Engineer: The target is a YlxR family protein from a Chloroflexota bacterium, possibly just one domain of it. Its sequence is: MNTRRRHVPQRSCIACKAKTAKRDLLRIVAKPDDGIAFDSGGKLSGRGAYLCVECAVKPLNIRKGRLEHTLRTKIADEEWQAVTAELIDYTAALSQVHTV

The starting binder is an antibody Fv: VH: QVQLQQSGAELVKPGASVKLSCKASGYNFTKYNMNWVRQRPEQGLEWIGWINPKSGKTQYNEKFKGKATLTTDTSSSTAYMQLSRLTSEDSAVYFCARSFGPLSMDYWGQGTLVTVSA VL: DIVMTQSPATLSVTPGDRVSLSCRASQSVDAYLHWYQQKSHESPRLLIKYVWVRMSGIPSRFSGSGSGSDFTLSINSVEPEDVGVYYCQNAFNNIATFGAGTKLELK

Predicted starting complex, target first:
Amino acid sequence: MNTRRRHVPQRSCIACKAKTAKRDLLRIVAKPDDGIAFDSGGKLSGRGAYLCVECAVKPLNIRKGRLEHTLRTKIADEEWQAVTAELIDYTAALSQVHTV
Amino acid sequence: QVQLQQSGAELVKPGASVKLSCKASGYNFTKYNMNWVRQRPEQGLEWIGWINPKSGKTQYNEKFKGKATLTTDTSSSTAYMQLSRLTSEDSAVYFCARSFGPLSMDYWGQGTLVTVSA
Amino acid sequence: DIVMTQSPATLSVTPGDRVSLSCRASQSVDAYLHWYQQKSHESPRLLIKYVWVRMSGIPSRFSGSGSGSDFTLSINSVEPEDVGVYYCQNAFNNIATFGAGTKLELK
Repeated sequence: MNTRRRHVPQRSCIACKAKTAKRDLLRIVAKPDDGIAFDSGGKLSGRGAYLCVECAVKPLNIRKGRLEHTLRTKIADEEWQAVTAELIDYTAALSQVHTV
Repeated sequence: QVQLQQSGAELVKPGASVKLSCKASGYNFTKYNMNWVRQRPEQGLEWIGWINPKSGKTQYNEKFKGKATLTTDTSSSTAYMQLSRLTSEDSAVYFCARSFGPLSMDYWGQGTLVTVSA
Repeated sequence: DIVMTQSPATLSVTPGDRVSLSCRASQSVDAYLHWYQQKSHESPRLLIKYVWVRMSGIPSRFSGSGSGSDFTLSINSVEPEDVGVYYCQNAFNNIATFGAGTKLELK
């Protein structure tokens, strides 16, 4: 019995506002040189925003302006579009990993 | 060097069946769905269906249910499509194409011509 | 069933022209829209996935725009090698549906 009172960090999805365990969310981080990155490993430094899987696969329901405000950075359209594709592909890969 | 190598042209009579093959190389065969797409002479593309090589799960275009049957052999990295009860309307080029996630078909075979002639 | 409608059916152009190809879905497909190019006697080639994302090796003159049910493929300066048929493809709900295509040809 390792711990009886484990703190499970929680975050809210920036799109739907649902609060859930941080490890179950997809993280987008502000880069030091402006812009954003998808942080699949959870290792990147910087201000983060979080998305649940259900919202990540419906990118039209994610408001870019809200993400810009939360991350305190401007997001070029091409950059947002590339991250969107990464999120969709990553969630598809997660489904395949569960079958191993 | 992803490659999808399809079997050679088929000349068949009405009412017959044919089994087309698509041999994959250069990637992990079980990580991608295999799709089949029909293109009749001077016409557009028609999606037939996909098969997941790992699970055997299929999804078919309703138009092709009962016409096409998709299978795979993971030991040879080969996908198959059997077309049954052929008519002249089935004369076409048939492509295989792999996809990941939501049906982005990023690599295509060269196509197999099927000709149905009395 | 989602119907994909492409227009125009044929587009005659001069090299250097900026062109736009329209694709409309009968209902929203979110961002699940892909574009393909098929040159004469060749297999289709995926140009753009998820409305906007160019595939590796696709020239920057190709771009995609739109969302939901109304999509556009743009070529900002047509080159002779761009001749061919362009298809949009819905990928919503694990079902693929192609439009009828737009033929791009030289005047």

Where does it sit?

Analyst: On a mostly helical site, including target Val57 to Leu60 and a stretch from Gln81 to Gln96. Numbering runs sequentially along each chain, without an antibody scheme. All structures and binding outcomes here are computed, and none is measured. Each variant is compared with the reference, the best design so far.

Engineer: Light-chain Ala31, in CDR-L1, only grazes target Pro59. What does A31V do?

Analyst: Predicted affinity rises, and this variant becomes the reference. Valine packs against Pro59, its extra methyl groups probably filling space beside the nonpolar ring.

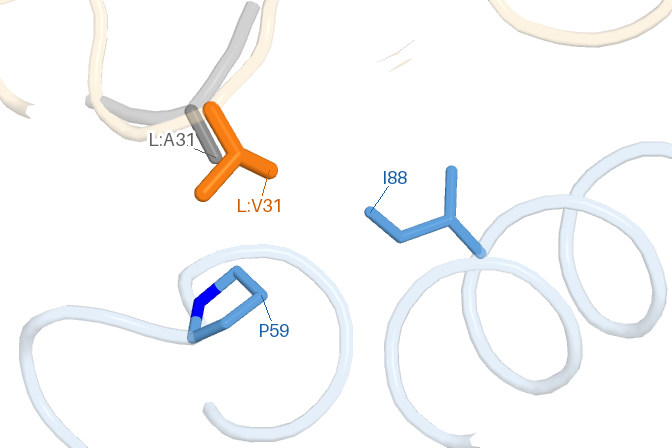
Light-chain A31V near target Pro59 and Ile88, with the old side chain gray, the new one orange and target residues blue. Each close-up shows one of several predicted models, with close polar atoms joined by dashes; the text goes by what most predictions agree on, which may be fewer bonds.

Engineer: Light-chain Tyr32 rests on target Val57 and Ile88 and hydrogen-bonds to the Val57 backbone. What about Y32F?

Analyst: Predicted binding is weaker, so tyrosine stays. Phenylalanine keeps both packing contacts but has no hydroxyl, which points to the lost hydrogen bond as the cost.

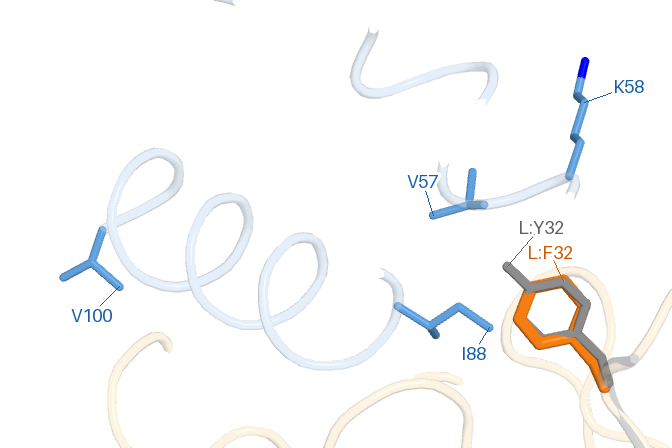
Light-chain Y32F with target Val57, Lys58 and Ile88.

Engineer: In CDR-L2, light-chain Tyr50 lies against target Ala85, Ile88 and Asp89, hydrogen-bonding to the last. How does Y50D fare?

Analyst: Predicted affinity falls sharply, and the change is dropped. The binder cannot be placed reliably, so its new contacts are unknown. Losing the ring and bringing a negative charge near Asp89 could both hurt.

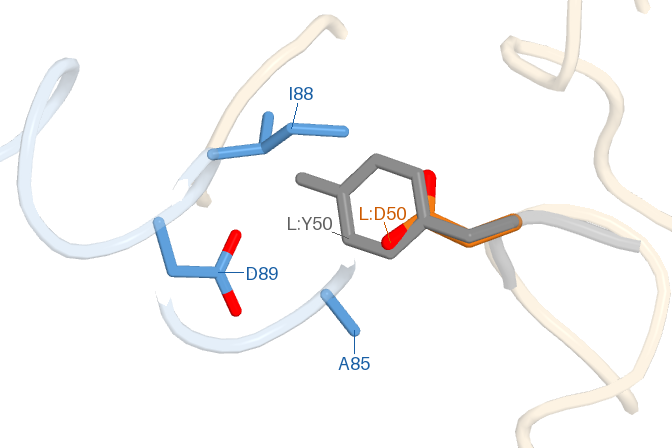
Light-chain Y50D laid onto the reference pose, with target Ala85, Ile88 and Asp89.

Engineer: Heavy-chain Gly101, in CDR-H3, just brushes target Asp89 and Ala92. And G101Y?

Analyst: It gives weaker predicted binding, so glycine remains. The tyrosine and heavy-chain Phe100 now pack on target Ala92, and light-chain Trp52 on target Thr84. But heavy-chain Phe100 and light-chain Tyr50 stop packing on Asp89, and heavy-chain Pro102 leaves target Ile88. The added bulk seems to displace more useful contacts.

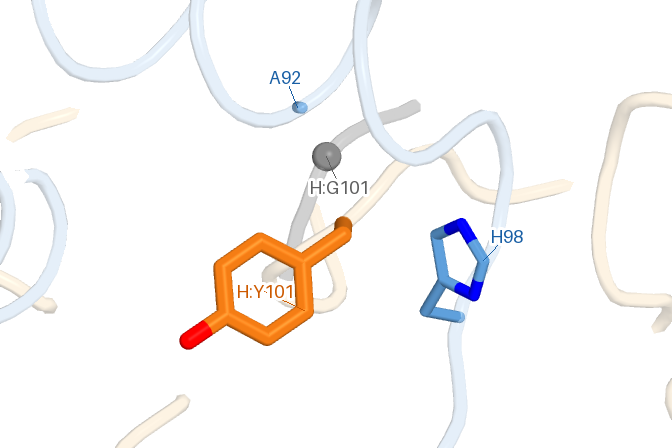
Heavy-chain G101Y with target Ala92 and His98, the old binder laid onto the new pose.

Engineer: What of heavy-chain N52S, in CDR-H2, where the asparagine skims target Gln96?

Analyst: Predicted affinity is essentially unchanged, and the reference stands. Serine makes no lasting contact, suggesting that the original touch contributes little.

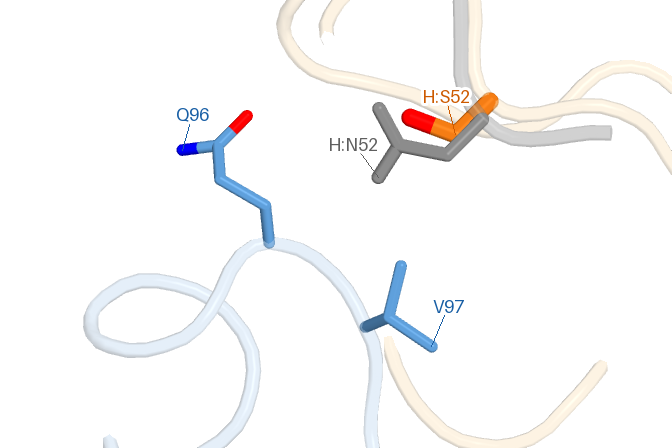
Heavy-chain N52S with target Gln96 and Val97.

Engineer: Take light-chain V53T and F92Y together. Val53 lightly touches target Gln81 and Ala85, while Phe92, in CDR-L3, has no steady contact.

Analyst: Predicted binding is stronger, and both changes join Val31 in the reference. Threonine packs on Ala85, while the new tyrosine still has no consistent contact. A small, partly polar side chain may suit that helix surface, but neither change appears alone, so the credit belongs to the pair.

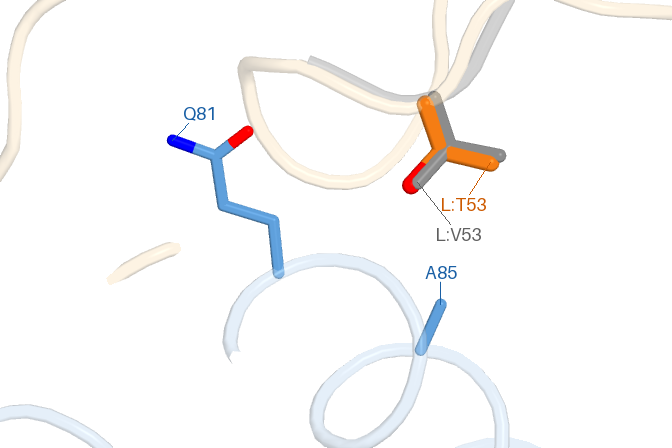
Light-chain V53T with target Gln81 and Ala85.

Engineer: How about light-chain V31L with Y32L? Val31 sits on target Pro59, and Tyr32 contacts target Val57 and Ile88, with its backbone hydrogen bond to Val57.

Analyst: Predicted affinity falls a long way, and neither is kept. The binder shifts. Its Leu31 reaches Pro59 and target Leu60, but its Leu32 loses Val57 and scarcely meets Ile88. Removing both ring and hydroxyl is a plausible cause, though Leu31 may share the blame.

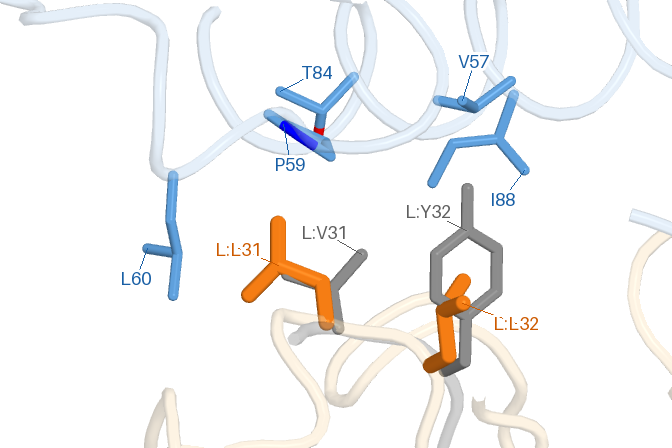
Light-chain V31L and Y32L with target Val57, Pro59, Leu60, Thr84 and Ile88.

Engineer: Heavy-chain Ser55 has no steady target contact, and heavy-chain Phe100 packs against target Asp89 and Ala93. What do S55N and F100Y do together?

Analyst: Predicted binding holds level, so the reference stays. The asparagine remains unengaged, and the tyrosine keeps both contacts, with no apparent benefit from its hydroxyl.

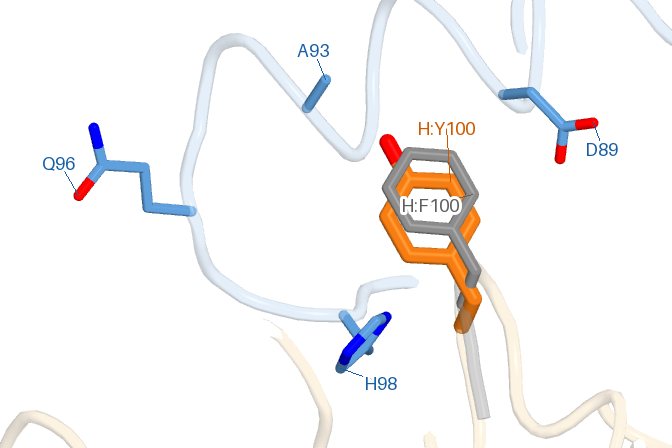
Heavy-chain F100Y with target Asp89, Ala93, Gln96 and His98.

Engineer: And heavy-chain S55N with light-chain V51M? Neither original residue touches the target consistently.

Analyst: There is no real shift in predicted affinity, and neither carries forward. The asparagine grazes target Thr99 and the methionine target Leu60. Light-chain Val31 and Trp52 gain packing on Leu60 as light-chain Ser67 loses it, perhaps an even trade.

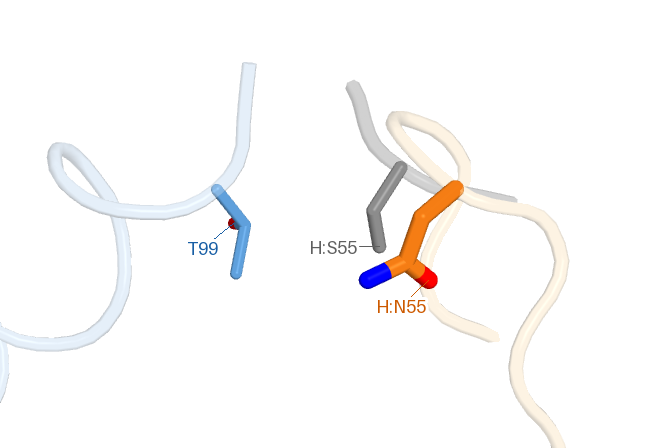
Heavy-chain S55N with target Thr99.

Engineer: What does heavy-chain S55N do alone, replacing that unengaged serine?

Analyst: Predicted binding is about the same, so serine stays. Asparagine brushes target Thr99, probably too lightly to matter.

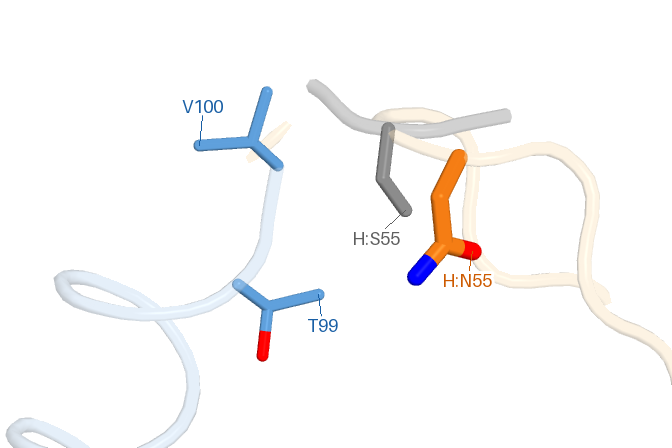
Heavy-chain S55N with target Thr99 and Val100.

Engineer: Next door, heavy-chain Lys54 makes a glancing contact with target Gln96. What happens with K54G?

Analyst: Predicted affinity hardly moves, and the reference is unchanged. Glycine gives up the contact, so the lysine's length and charge appear dispensable.

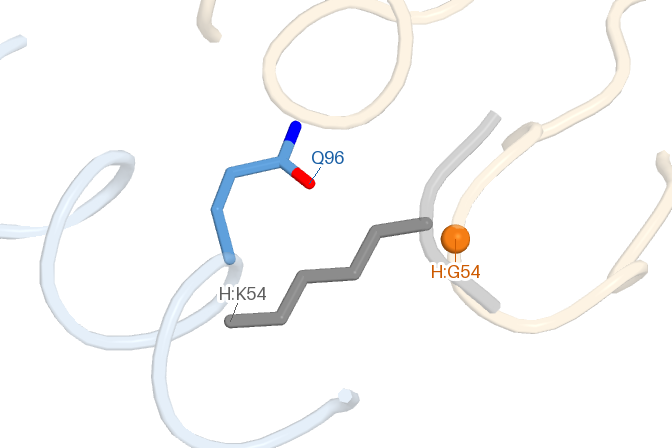
Heavy-chain K54G with target Gln96.

Engineer: Consider heavy-chain F100Y by itself, replacing the ring that lies on target Asp89 and Ala93.

Analyst: The two are comparable in predicted binding, and phenylalanine is retained. Tyrosine packs on Asp89, though this time not on Ala93. Either aromatic ring seems to serve.

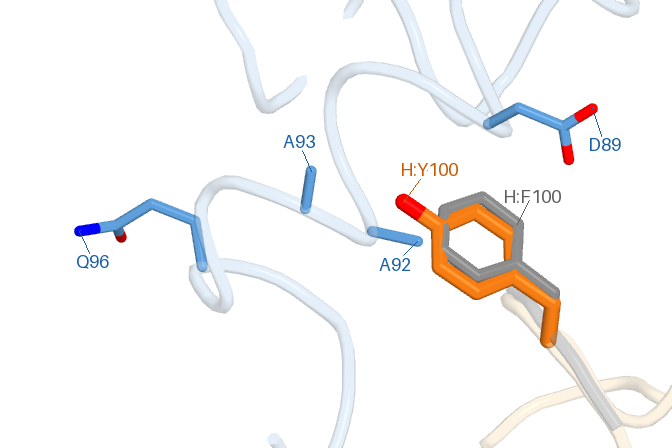
Heavy-chain F100Y with target Asp89, Ala92, Ala93 and Gln96.

Engineer: What about heavy-chain S55N with light-chain I95V, in CDR-L3? Both original residues lack steady contacts.

Analyst: Predicted affinity stays where it is, as does the reference. Neither replacement engages the target, which likely explains the indifference.

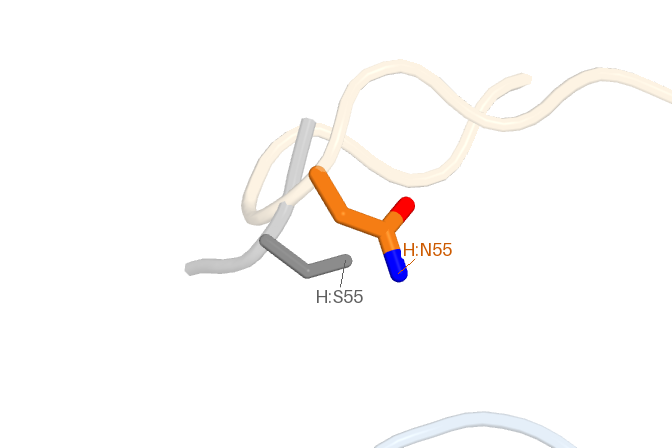
Heavy-chain S55N, with no target residue near enough to draw.

Engineer: Light-chain Asp30 packs against target Lys58 and Leu60. How does D30Y compare?

Analyst: Predicted binding is much weaker, so aspartate stays. Tyrosine still meets both residues, and light-chain Val31 adds packing on Leu60, so the contacts alone don't explain the loss. The missing negative charge near Lys58 might.

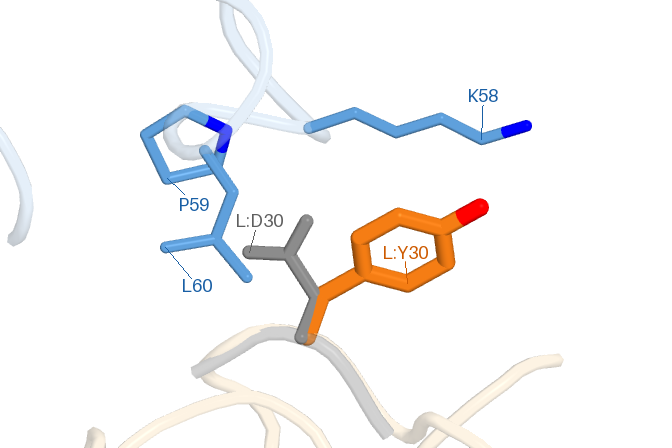
Light-chain D30Y with target Lys58, Pro59 and Leu60.

Engineer: And D30R, at that same light-chain aspartate beside target Lys58 and Leu60?

Analyst: Predicted affinity falls steeply, and arginine is set aside. No dependable pose emerges. It may repel Lys58, but both replacements are larger than aspartate as well as lacking its negative charge, so size could matter too.

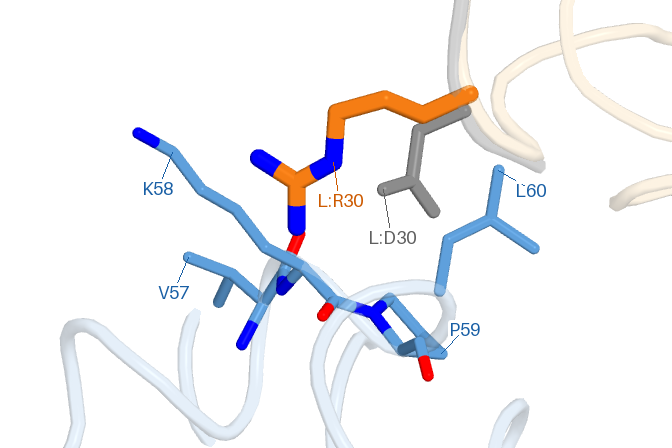
Light-chain D30R laid onto the reference pose, with target Val57, Lys58, Pro59 and Leu60.

Engineer: Heavy-chain Pro102, in CDR-H3, rests against target Ile88. What comes of P102L?

Analyst: The result is weaker predicted binding, and proline remains. Leucine keeps Ile88 and adds target Ala92, so lost contact is not the explanation. Proline's rigidity may help shape the loop.

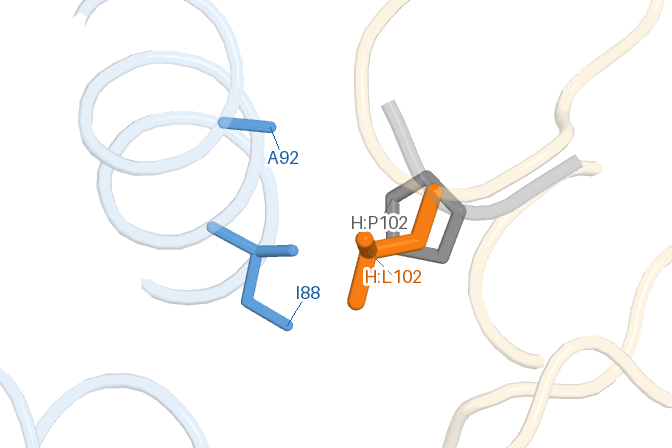
Heavy-chain P102L with target Ile88 and Ala92.

Engineer: Take heavy-chain Y32H, in CDR-H1, with heavy-chain S55N. Neither the tyrosine nor the serine has a stable target contact.

Analyst: Predicted affinity is much as before, and neither is adopted. Histidine just reaches target Gln96, while asparagine holds no contact. Both appear peripheral.

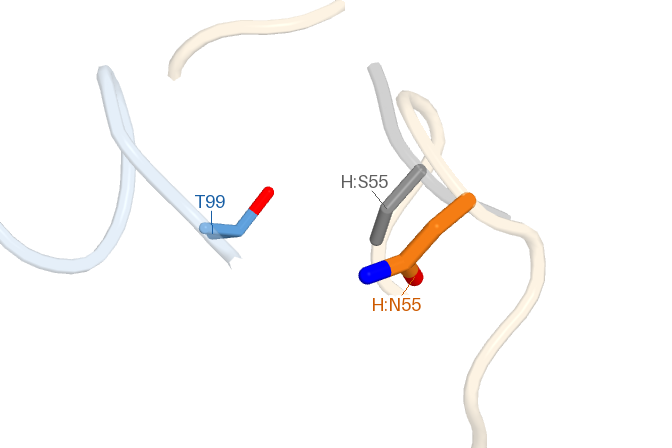
Heavy-chain S55N with target Thr99.

Engineer: What about heavy-chain F100M with light-chain Y50F? Phe100 covers target Asp89 and Ala93, while Tyr50 packs on target Ala85, Ile88 and Asp89 and hydrogen-bonds to Asp89.

Analyst: Predicted affinity falls, and the reference stands. Methionine loses Ala93 and only skims Asp89. The new phenylalanine keeps Ala85 and Ile88 but loses both interactions with Asp89. A looser hold on that aspartate is a likely cause, though the two changes cannot be separated.

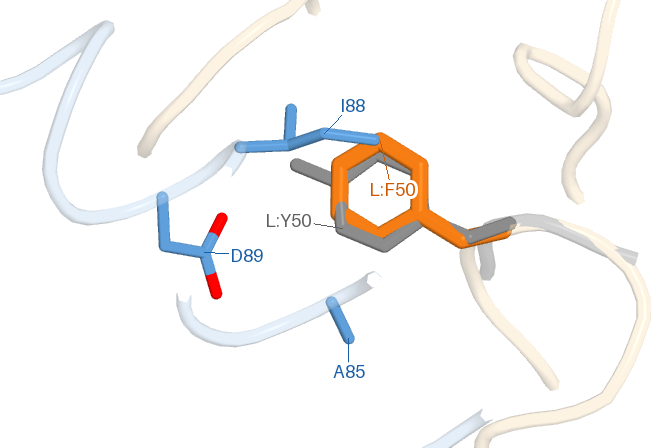
Light-chain Y50F with target Ala85, Ile88 and Asp89.

Engineer: Which design is best overall?

Analyst: The one carrying light-chain A31V, V53T and F92Y. Its predicted binding is far stronger than the starting design's, and its interface is modelled with confidence. Its sequence is: VH: QVQLQQSGAELVKPGASVKLSCKASGYNFTKYNMNWVRQRPEQGLEWIGWINPKSGKTQYNEKFKGKATLTTDTSSSTAYMQLSRLTSEDSAVYFCARSFGPLSMDYWGQGTLVTVSA VL: DIVMTQSPATLSVTPGDRVSLSCRASQSVDVYLHWYQQKSHESPRLLIKYVWTRMSGIPSRFSGSGSGSDFTLSINSVEPEDVGVYYCQNAYNNIATFGAGTKLELK

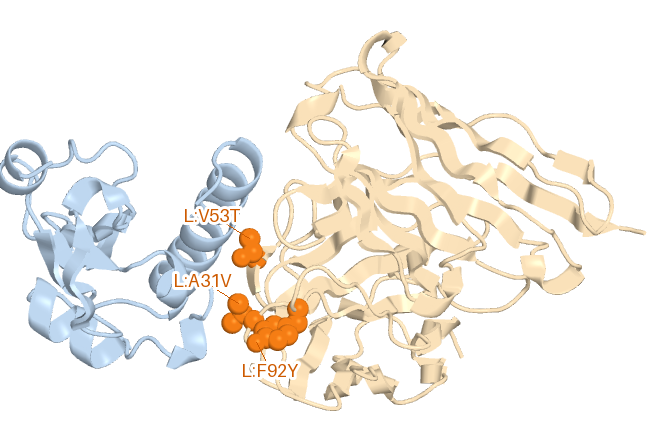
The final complex, with the target pale blue, the binder pale orange and side chains that differ from the start as orange spheres.

Engineer: So what does this target want from a binder?

Analyst: Around target Val57 to Leu60, the predictions favor a small acidic residue at light-chain position 30, valine over alanine at 31, and tyrosine at 32, whose ring packs while its hydroxyl reaches the target backbone.

Along target Ala85 to Ala93, they favor light-chain Tyr50, an aromatic ring at heavy-chain position 100, and the compact heavy-chain Gly101 and Pro102. Light-chain Thr53 and Tyr92 are favored as a pair. The modelled interface also includes a salt bridge from light-chain Lys49 to target Asp89, light-chain Trp52 on target Gln81, and light-chain Ser67 on target Leu60, though no variant changes those three.

The changes tried in heavy-chain CDR-H1 and CDR-H2 make little predicted difference. The predictions argue against bulky or positive replacements for light-chain Asp30, an acid in place of light-chain Tyr50, losing the hydroxyl of light-chain Tyr32, and enlarging heavy-chain positions 101 or 102, even when doing so adds a contact.